Student: The target is a putative Se/S carrier protein-like domain-containing protein from Eubacteriales, possibly one domain of it: MEYYYAGVEIRSHAFILERRLKDEGIKCEITYMPRELMTDLCNLGVRFQHENLRKAIDIIRHLGLPGCKLYKEVVTPDRLYYYDIHV

The starting design is an 84-residue minibinder: QKKLKDLSFEEFESEEEFLDFFFEKFRKVIKIFYKRHSSKGFGGLSEEELRRRLRYFLFGDPSELSEVEREFEEDFLEAFKSYQ

Backbone model:
């Protein structure tokens, strides 16, 4: 149950990314970004599960959306953590 | 990073082209939004006004939204999620 969030600078980019991921068979949804990740990104992003992480990374790199950032959500007994994944 | 025009909008060279695509691709979402908006006793939005609000939603600065604009965004996003 590992989740990933892709953040974008412009809301239309979230819809573009979500469409492209779904076209490639990656299950995902438009969602509000976790509050701690919203400092320099817009409030919408795309959430998806680990199932095709490598493929998702390749798609994100190919799209070249400005300022797109990918985060891994890690659940521990104490709290949630978000790690930057270099894309 | 590659230029936005070259990748992110492979078939689109402007915001207006994206809006045209968005309206066509998500026609059912727009119908859901109108049904929900109408049932709440608000006057219907003209297509021109809906297009203006969607343009702002998609490409505008979120930090400058009025409360009415914020409510539009929430209602529209809920219609979109319902369709997914």
């Amino acid at each position: 149950m590992e989740y990933y969030y892709a953040g974008v600078e412009i809301r239309s980019h979230a819809f573009i990314l979500e469409r492209r991921l779904k076209d490639e068979g990656i299950k995902c949804e438009i969602t509000y970004m976790p509050r701690e990740l919203m400092t320099d990104l817009c409030n919408l992003g795309v959430r998806f599960q680990h199932e095709n992480l490598r493929k998702a990374i390749d798609i994100i790199r190919h799209l070249g959306l400005p300022g797109c950032k990918l985060y891994k959500e890690v659940v521990t007994p104490d709290r949630l953590y978000y790690y930057d994944i270099h894309v | 990073q590659k230029k936005l025009k070259d990748l992110s909008f492979e078939e689109f060279e402007s915001e207006e082209e994206f809006l045209d695509f968005f309206f066509e691709k998500f026609r059912k979402v727009i119908k859901i939004f109108y049904k929900r908006h109408s049932s709440k006793g608000f006057g219907g939005l003209s297509e021109e006004e809906l297009r203006r609000r969607l343009r702002y939603f998609l490409f505008g600065d979120p930090s400058e939204l009025s409360e009415v604009e914020r409510e539009f965004e929430e209602d529209f996003l809920e219609a979109f999620k319902s369709y997914q």

What is the site like?

Tutor: Largely helical. The target offers hydrophobic F15 and I16 among charged R11, E18 and R19, while its strands contribute I30, Y32 and L44. All structures and outcomes here are computational predictions, not measurements. The starting design, our first incumbent, has no reliable pose, so its contacts are unknown.

Student: Does L65M, in a binder loop, give better predicted affinity than the incumbent has?

Tutor: No, about equal. The substitution keeps a hydrophobic side chain, and it is not carried forward.

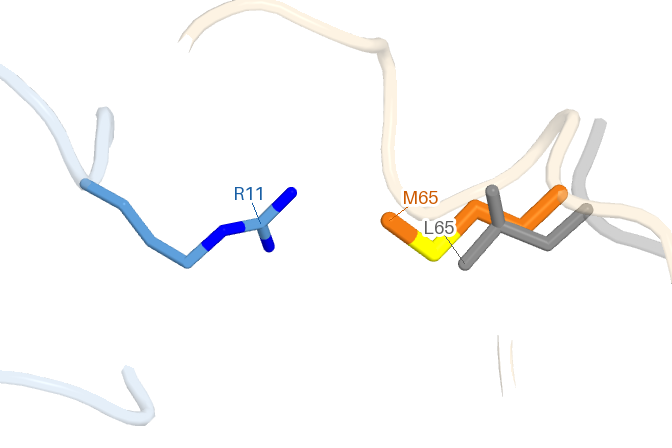
L65M near target R11, with the old binder laid onto the new pose, the old side chain gray, the new orange and target residues blue. Here and below, any dashes link polar atoms that lie close in one sampled model; the text counts only contacts that most of the models share.

Student: Do S8Y in a loop and E73K in helix 3 weaken or strengthen modelled binding?

Tutor: They weaken it. One adds bulk and the other reverses a charge, and either could be responsible.

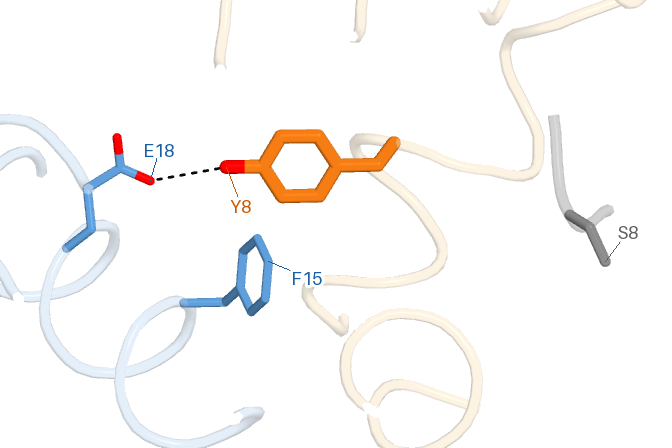
S8Y near target F15 and E18, with the old binder laid onto the new pose.

Student: With L4D in a loop and L77E in helix 3, is predicted binding tightened or loosened?

Tutor: Loosened, by the look of it. Replacing leucines with acids may cost hydrophobic packing, within the binder or against the target.

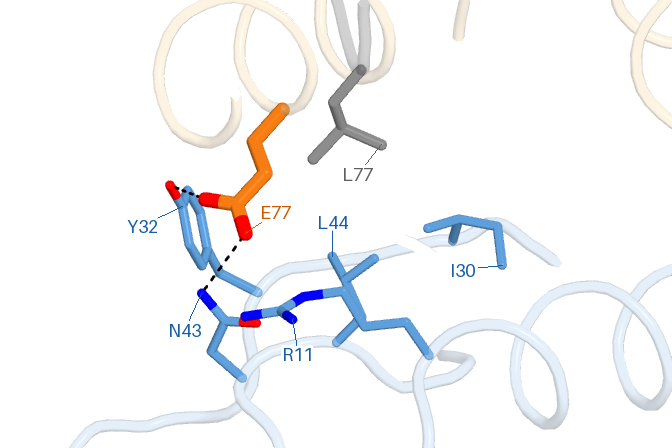
L77E with target R11, I30, Y32, N43 and L44.

Student: Tell me whether the loop substitutions L7M and E10L leave predicted binding better or worse.

Tutor: Neither; it looks about equal. The pose remains uncertain, and the incumbent stays.

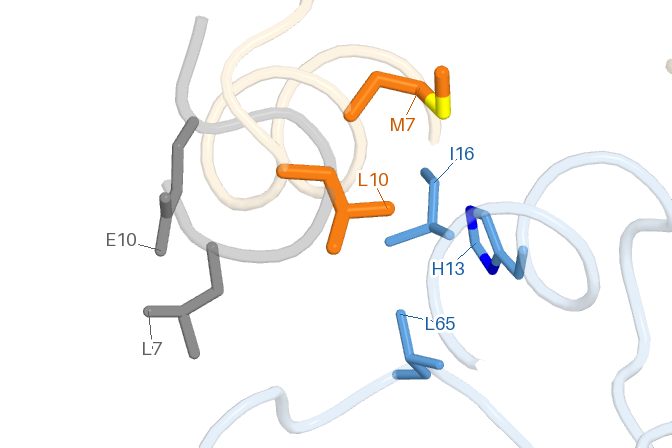
E10L and L7M near target H13, I16 and L65, with the old binder laid onto the new pose.

Student: What do F57V in helix 2 and K81T in helix 3 do to the computed strength of the complex?

Tutor: They weaken it. Losing the aromatic ring may matter, but this mutant cannot separate that from losing the lysine.

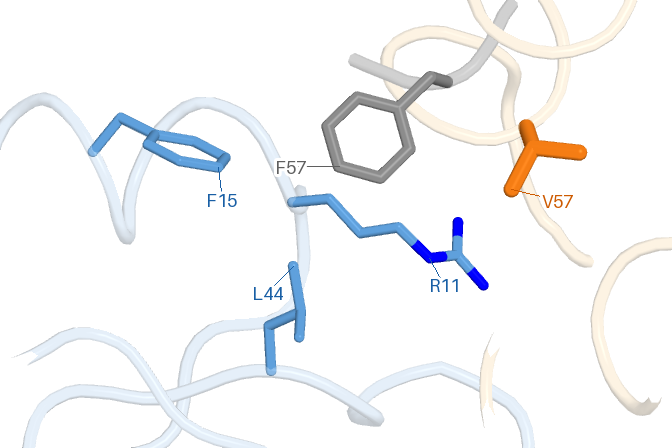
F57V with target R11, F15 and L44.

Student: Is the L4F mutant predicted to bind more strongly or more weakly than the incumbent?

Tutor: Neither, about on par, so leucine stays. This loop position seems to tolerate a larger hydrophobic residue.

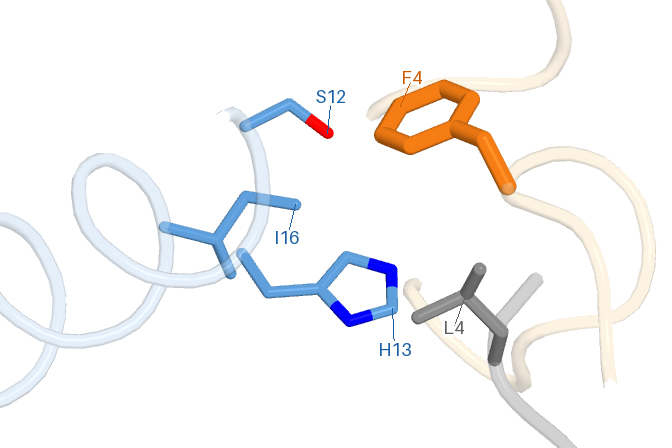
L4F near target S12, H13 and I16, with the old binder laid onto the new pose.

Student: Do F12Y in a loop and F80M in helix 3 give better predicted affinity?

Tutor: No, poorer. One ring gains a hydroxyl and another disappears, but there are no dependable contacts to explain the result.

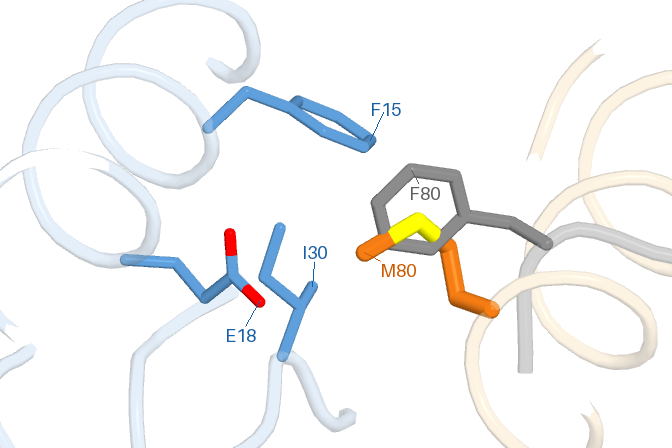
F80M with target F15, E18 and I30.

Student: Do L58A in helix 2 and P62F in the following loop weaken or strengthen modelled binding?

Tutor: They weaken it. Alanine offers less packing surface, and removing proline may loosen the loop; either could contribute.

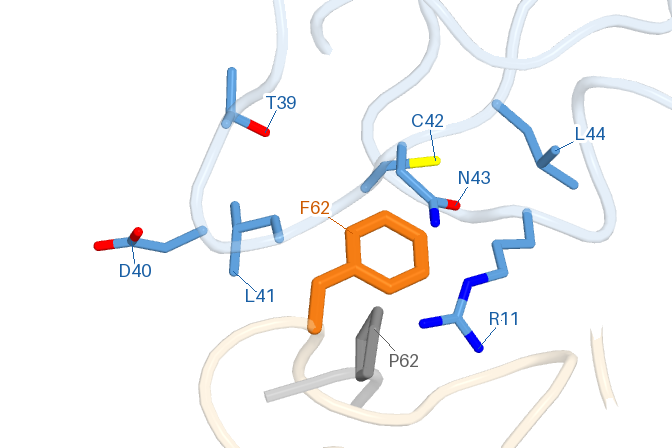
P62F with target R11 and the stretch from T39 to L44.

Student: With E10D and F80E, is predicted binding tightened or loosened?

Tutor: Loosened, it appears. Swapping a ring for an acid is more drastic than shortening an acid, so F80E is the likelier cause, though it is not isolated.

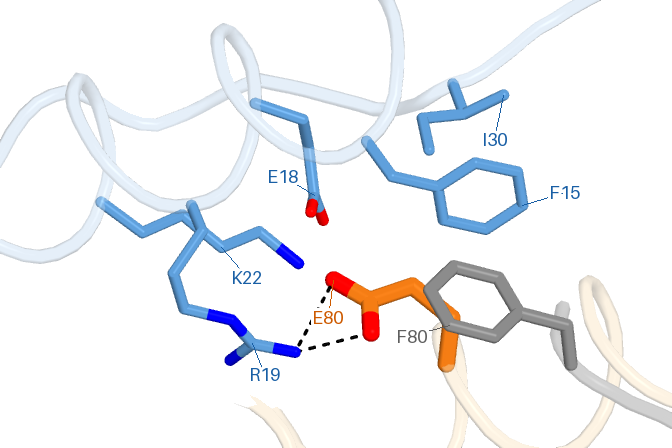
F80E with target F15, E18, R19, K22 and I30.

Student: Tell me whether E10N alone leaves predicted binding better or worse.

Tutor: Neither; it looks about equal, and the substitution is dropped. The charge here seems to matter little.

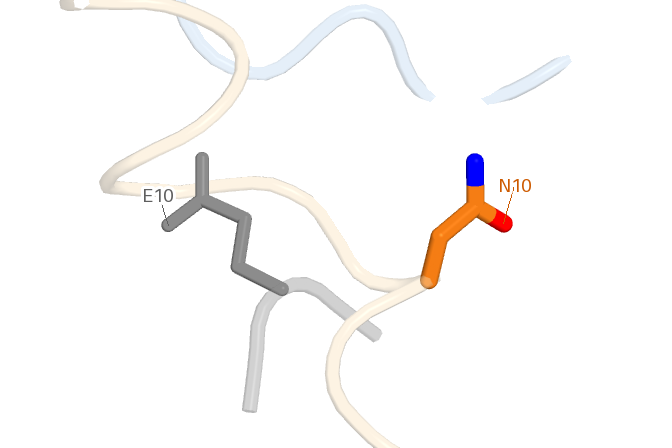
E10N, with the old binder laid onto the new pose and no target residue close enough to draw.

Student: What do E10R and E73Y do to the computed strength of the complex?

Tutor: They weaken it. Binder position 10 appears to tolerate leucine and asparagine, which casts suspicion on E73Y, although arginine could carry its own cost.

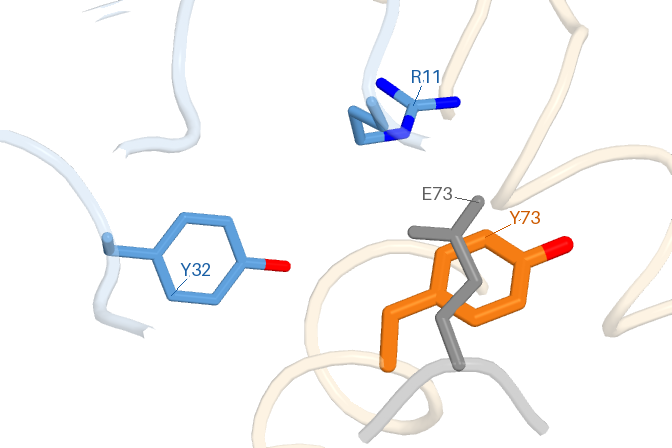
E73Y with target R11 and Y32.

Student: Is the L77A mutant predicted to be a stronger or weaker binder?

Tutor: Weaker. This single substitution suggests that leucine's hydrophobic bulk matters, which also fits the mutant containing L77E.

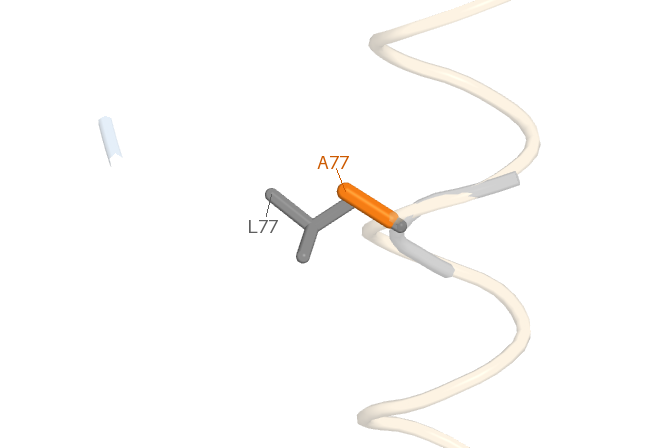
L77A, with the old binder laid onto the new pose and no target residue close enough to draw.

Student: Do S8E in a loop and K25E in helix 1 give better predicted affinity than the incumbent, still the starting design?

Tutor: Yes, better, and this mutant becomes the incumbent. A pose now emerges, with binder E8 grazing target R20 and binder E25 just reaching target R19. The added negative charge plausibly suits these arginines, but the contacts are light and neither substitution can be credited alone.

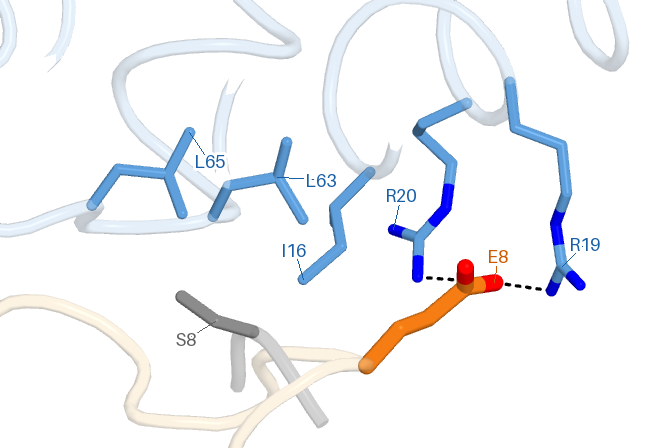
S8E with target I16, R19, R20, L63 and L65.

Student: Binder F21, in helix 1, rests against target R19. Does F21W weaken or strengthen modelled binding?

Tutor: It strengthens it greatly, and is carried forward. W21 keeps the R19 contact and reaches target I16, which binder F12 now meets too. The larger ring probably covers more of the nonpolar surface formed by the isoleucine and the arginine's carbon chain.

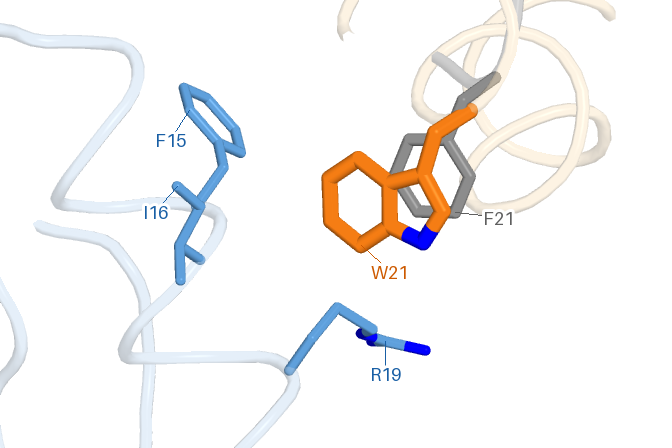
F21W with target F15, I16 and R19.

Student: Binder P62 lies against target R11, and binder F80 against target F15 and I30. With P62D and F80H, is predicted binding tightened or loosened?

Tutor: Tightened by a wide margin, giving a new incumbent. D62 nestles against target C42 and N43 and hydrogen-bonds to the N43 backbone. H80 retains the F15 and I30 contacts and adds a hydrogen bond to target E18. Binder L4, E73 and F76 gain packing against target R19, Y32 and F15 respectively, while binder Q84 loses its contacts with target E29 and I30.

Student: Why might histidine suit position 80, given the mutants with methionine and glutamate there?

Tutor: Only histidine keeps a flat ring while adding a hydrogen-bond donor, and glutamate might repel target E18. Each comes with a second substitution, however, so the gain could also belong to P62D.

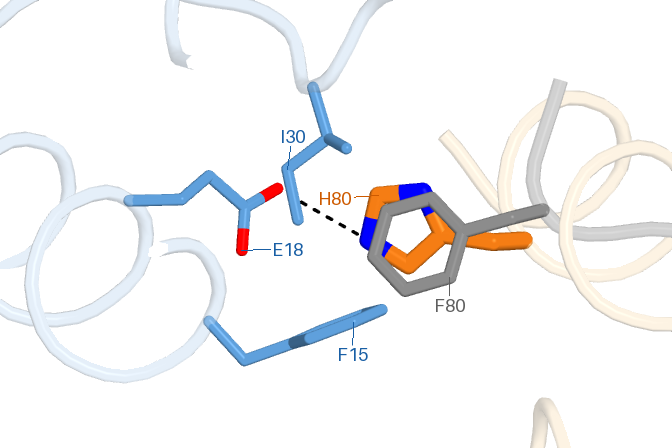
F80H with target F15, E18 and I30.

Student: Binder D6, in a loop, makes no lasting target contact. Binder E73 forms a salt bridge with target R11, hydrogen-bonds to Y32 and N43, and leans on Y32. Tell me whether D6H with E73Q leaves predicted binding better or worse.

Tutor: Worse, so the incumbent stays. Q73 hydrogen-bonds to target R11 and Y32, but the salt bridge, the N43 bond and the Y32 packing go. Binder D62 gains packing and a backbone hydrogen bond with target L41, while binder L4 and W21 lose target R19, and binder F9 loses target P66. The missing charge at 73 is a likely cause, consistent with the lysine and tyrosine mutants, though none isolates that position.

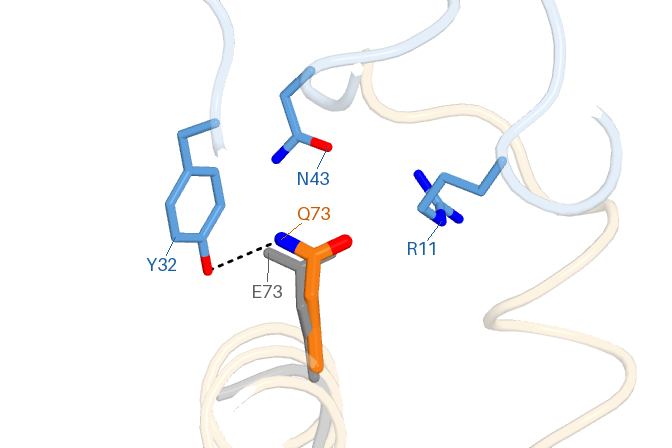
E73Q with target R11, Y32 and N43.

Student: Which design is best overall?

Tutor: The one carrying S8E, F21W, K25E, P62D and F80H, which has a confidently modelled interface and is predicted to bind far better than the start: QKKLKDLEFEEFESEEEFLDWFFEEFRKVIKIFYKRHSSKGFGGLSEEELRRRLRYFLFGDDSELSEVEREFEEDFLEAHKSYQ

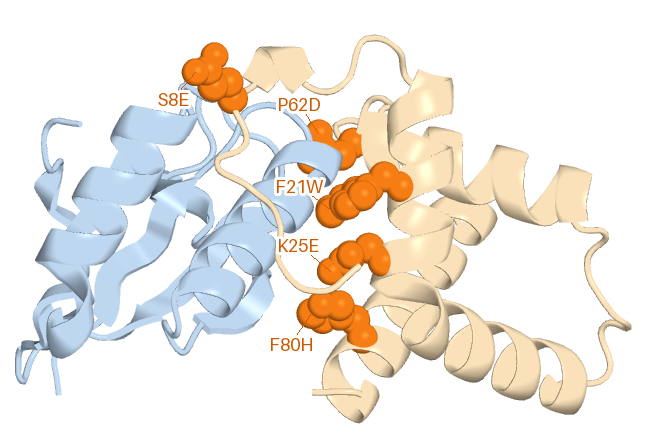
The final complex, with the target pale blue, the binder pale orange and side chains that differ from the start as orange spheres.

Student: So what does this target want from a binder?

Tutor: The predictions favor a hydrophobic centre. Binder F22, F26, F57, L58, F76 and H80 surround target F15, binder F18 covers target S12 and I16, and binder L77 meets target Y32 and L44. Binder F9 adds a loop anchor on target H13, L65 and P66. A large aromatic is favored at binder position 21, although in the final model W21 touches only target R19.

Around that centre, they favor acids facing the target's arginines: binder E73 forms a salt bridge with R11, and binder E25 with R19. The binder backbone at 56 to 58 and 60 hydrogen-bonds to target R11 and S12. A short acid at 62, by target N43, and a polar ring at 80, by target E18, are favored as a pair.

They argue against shrinking binder L77 and, less certainly because the substitutions come in pairs, against making it acidic, trimming F57 or L58, losing the ring at 80, or removing the negative charge at 73.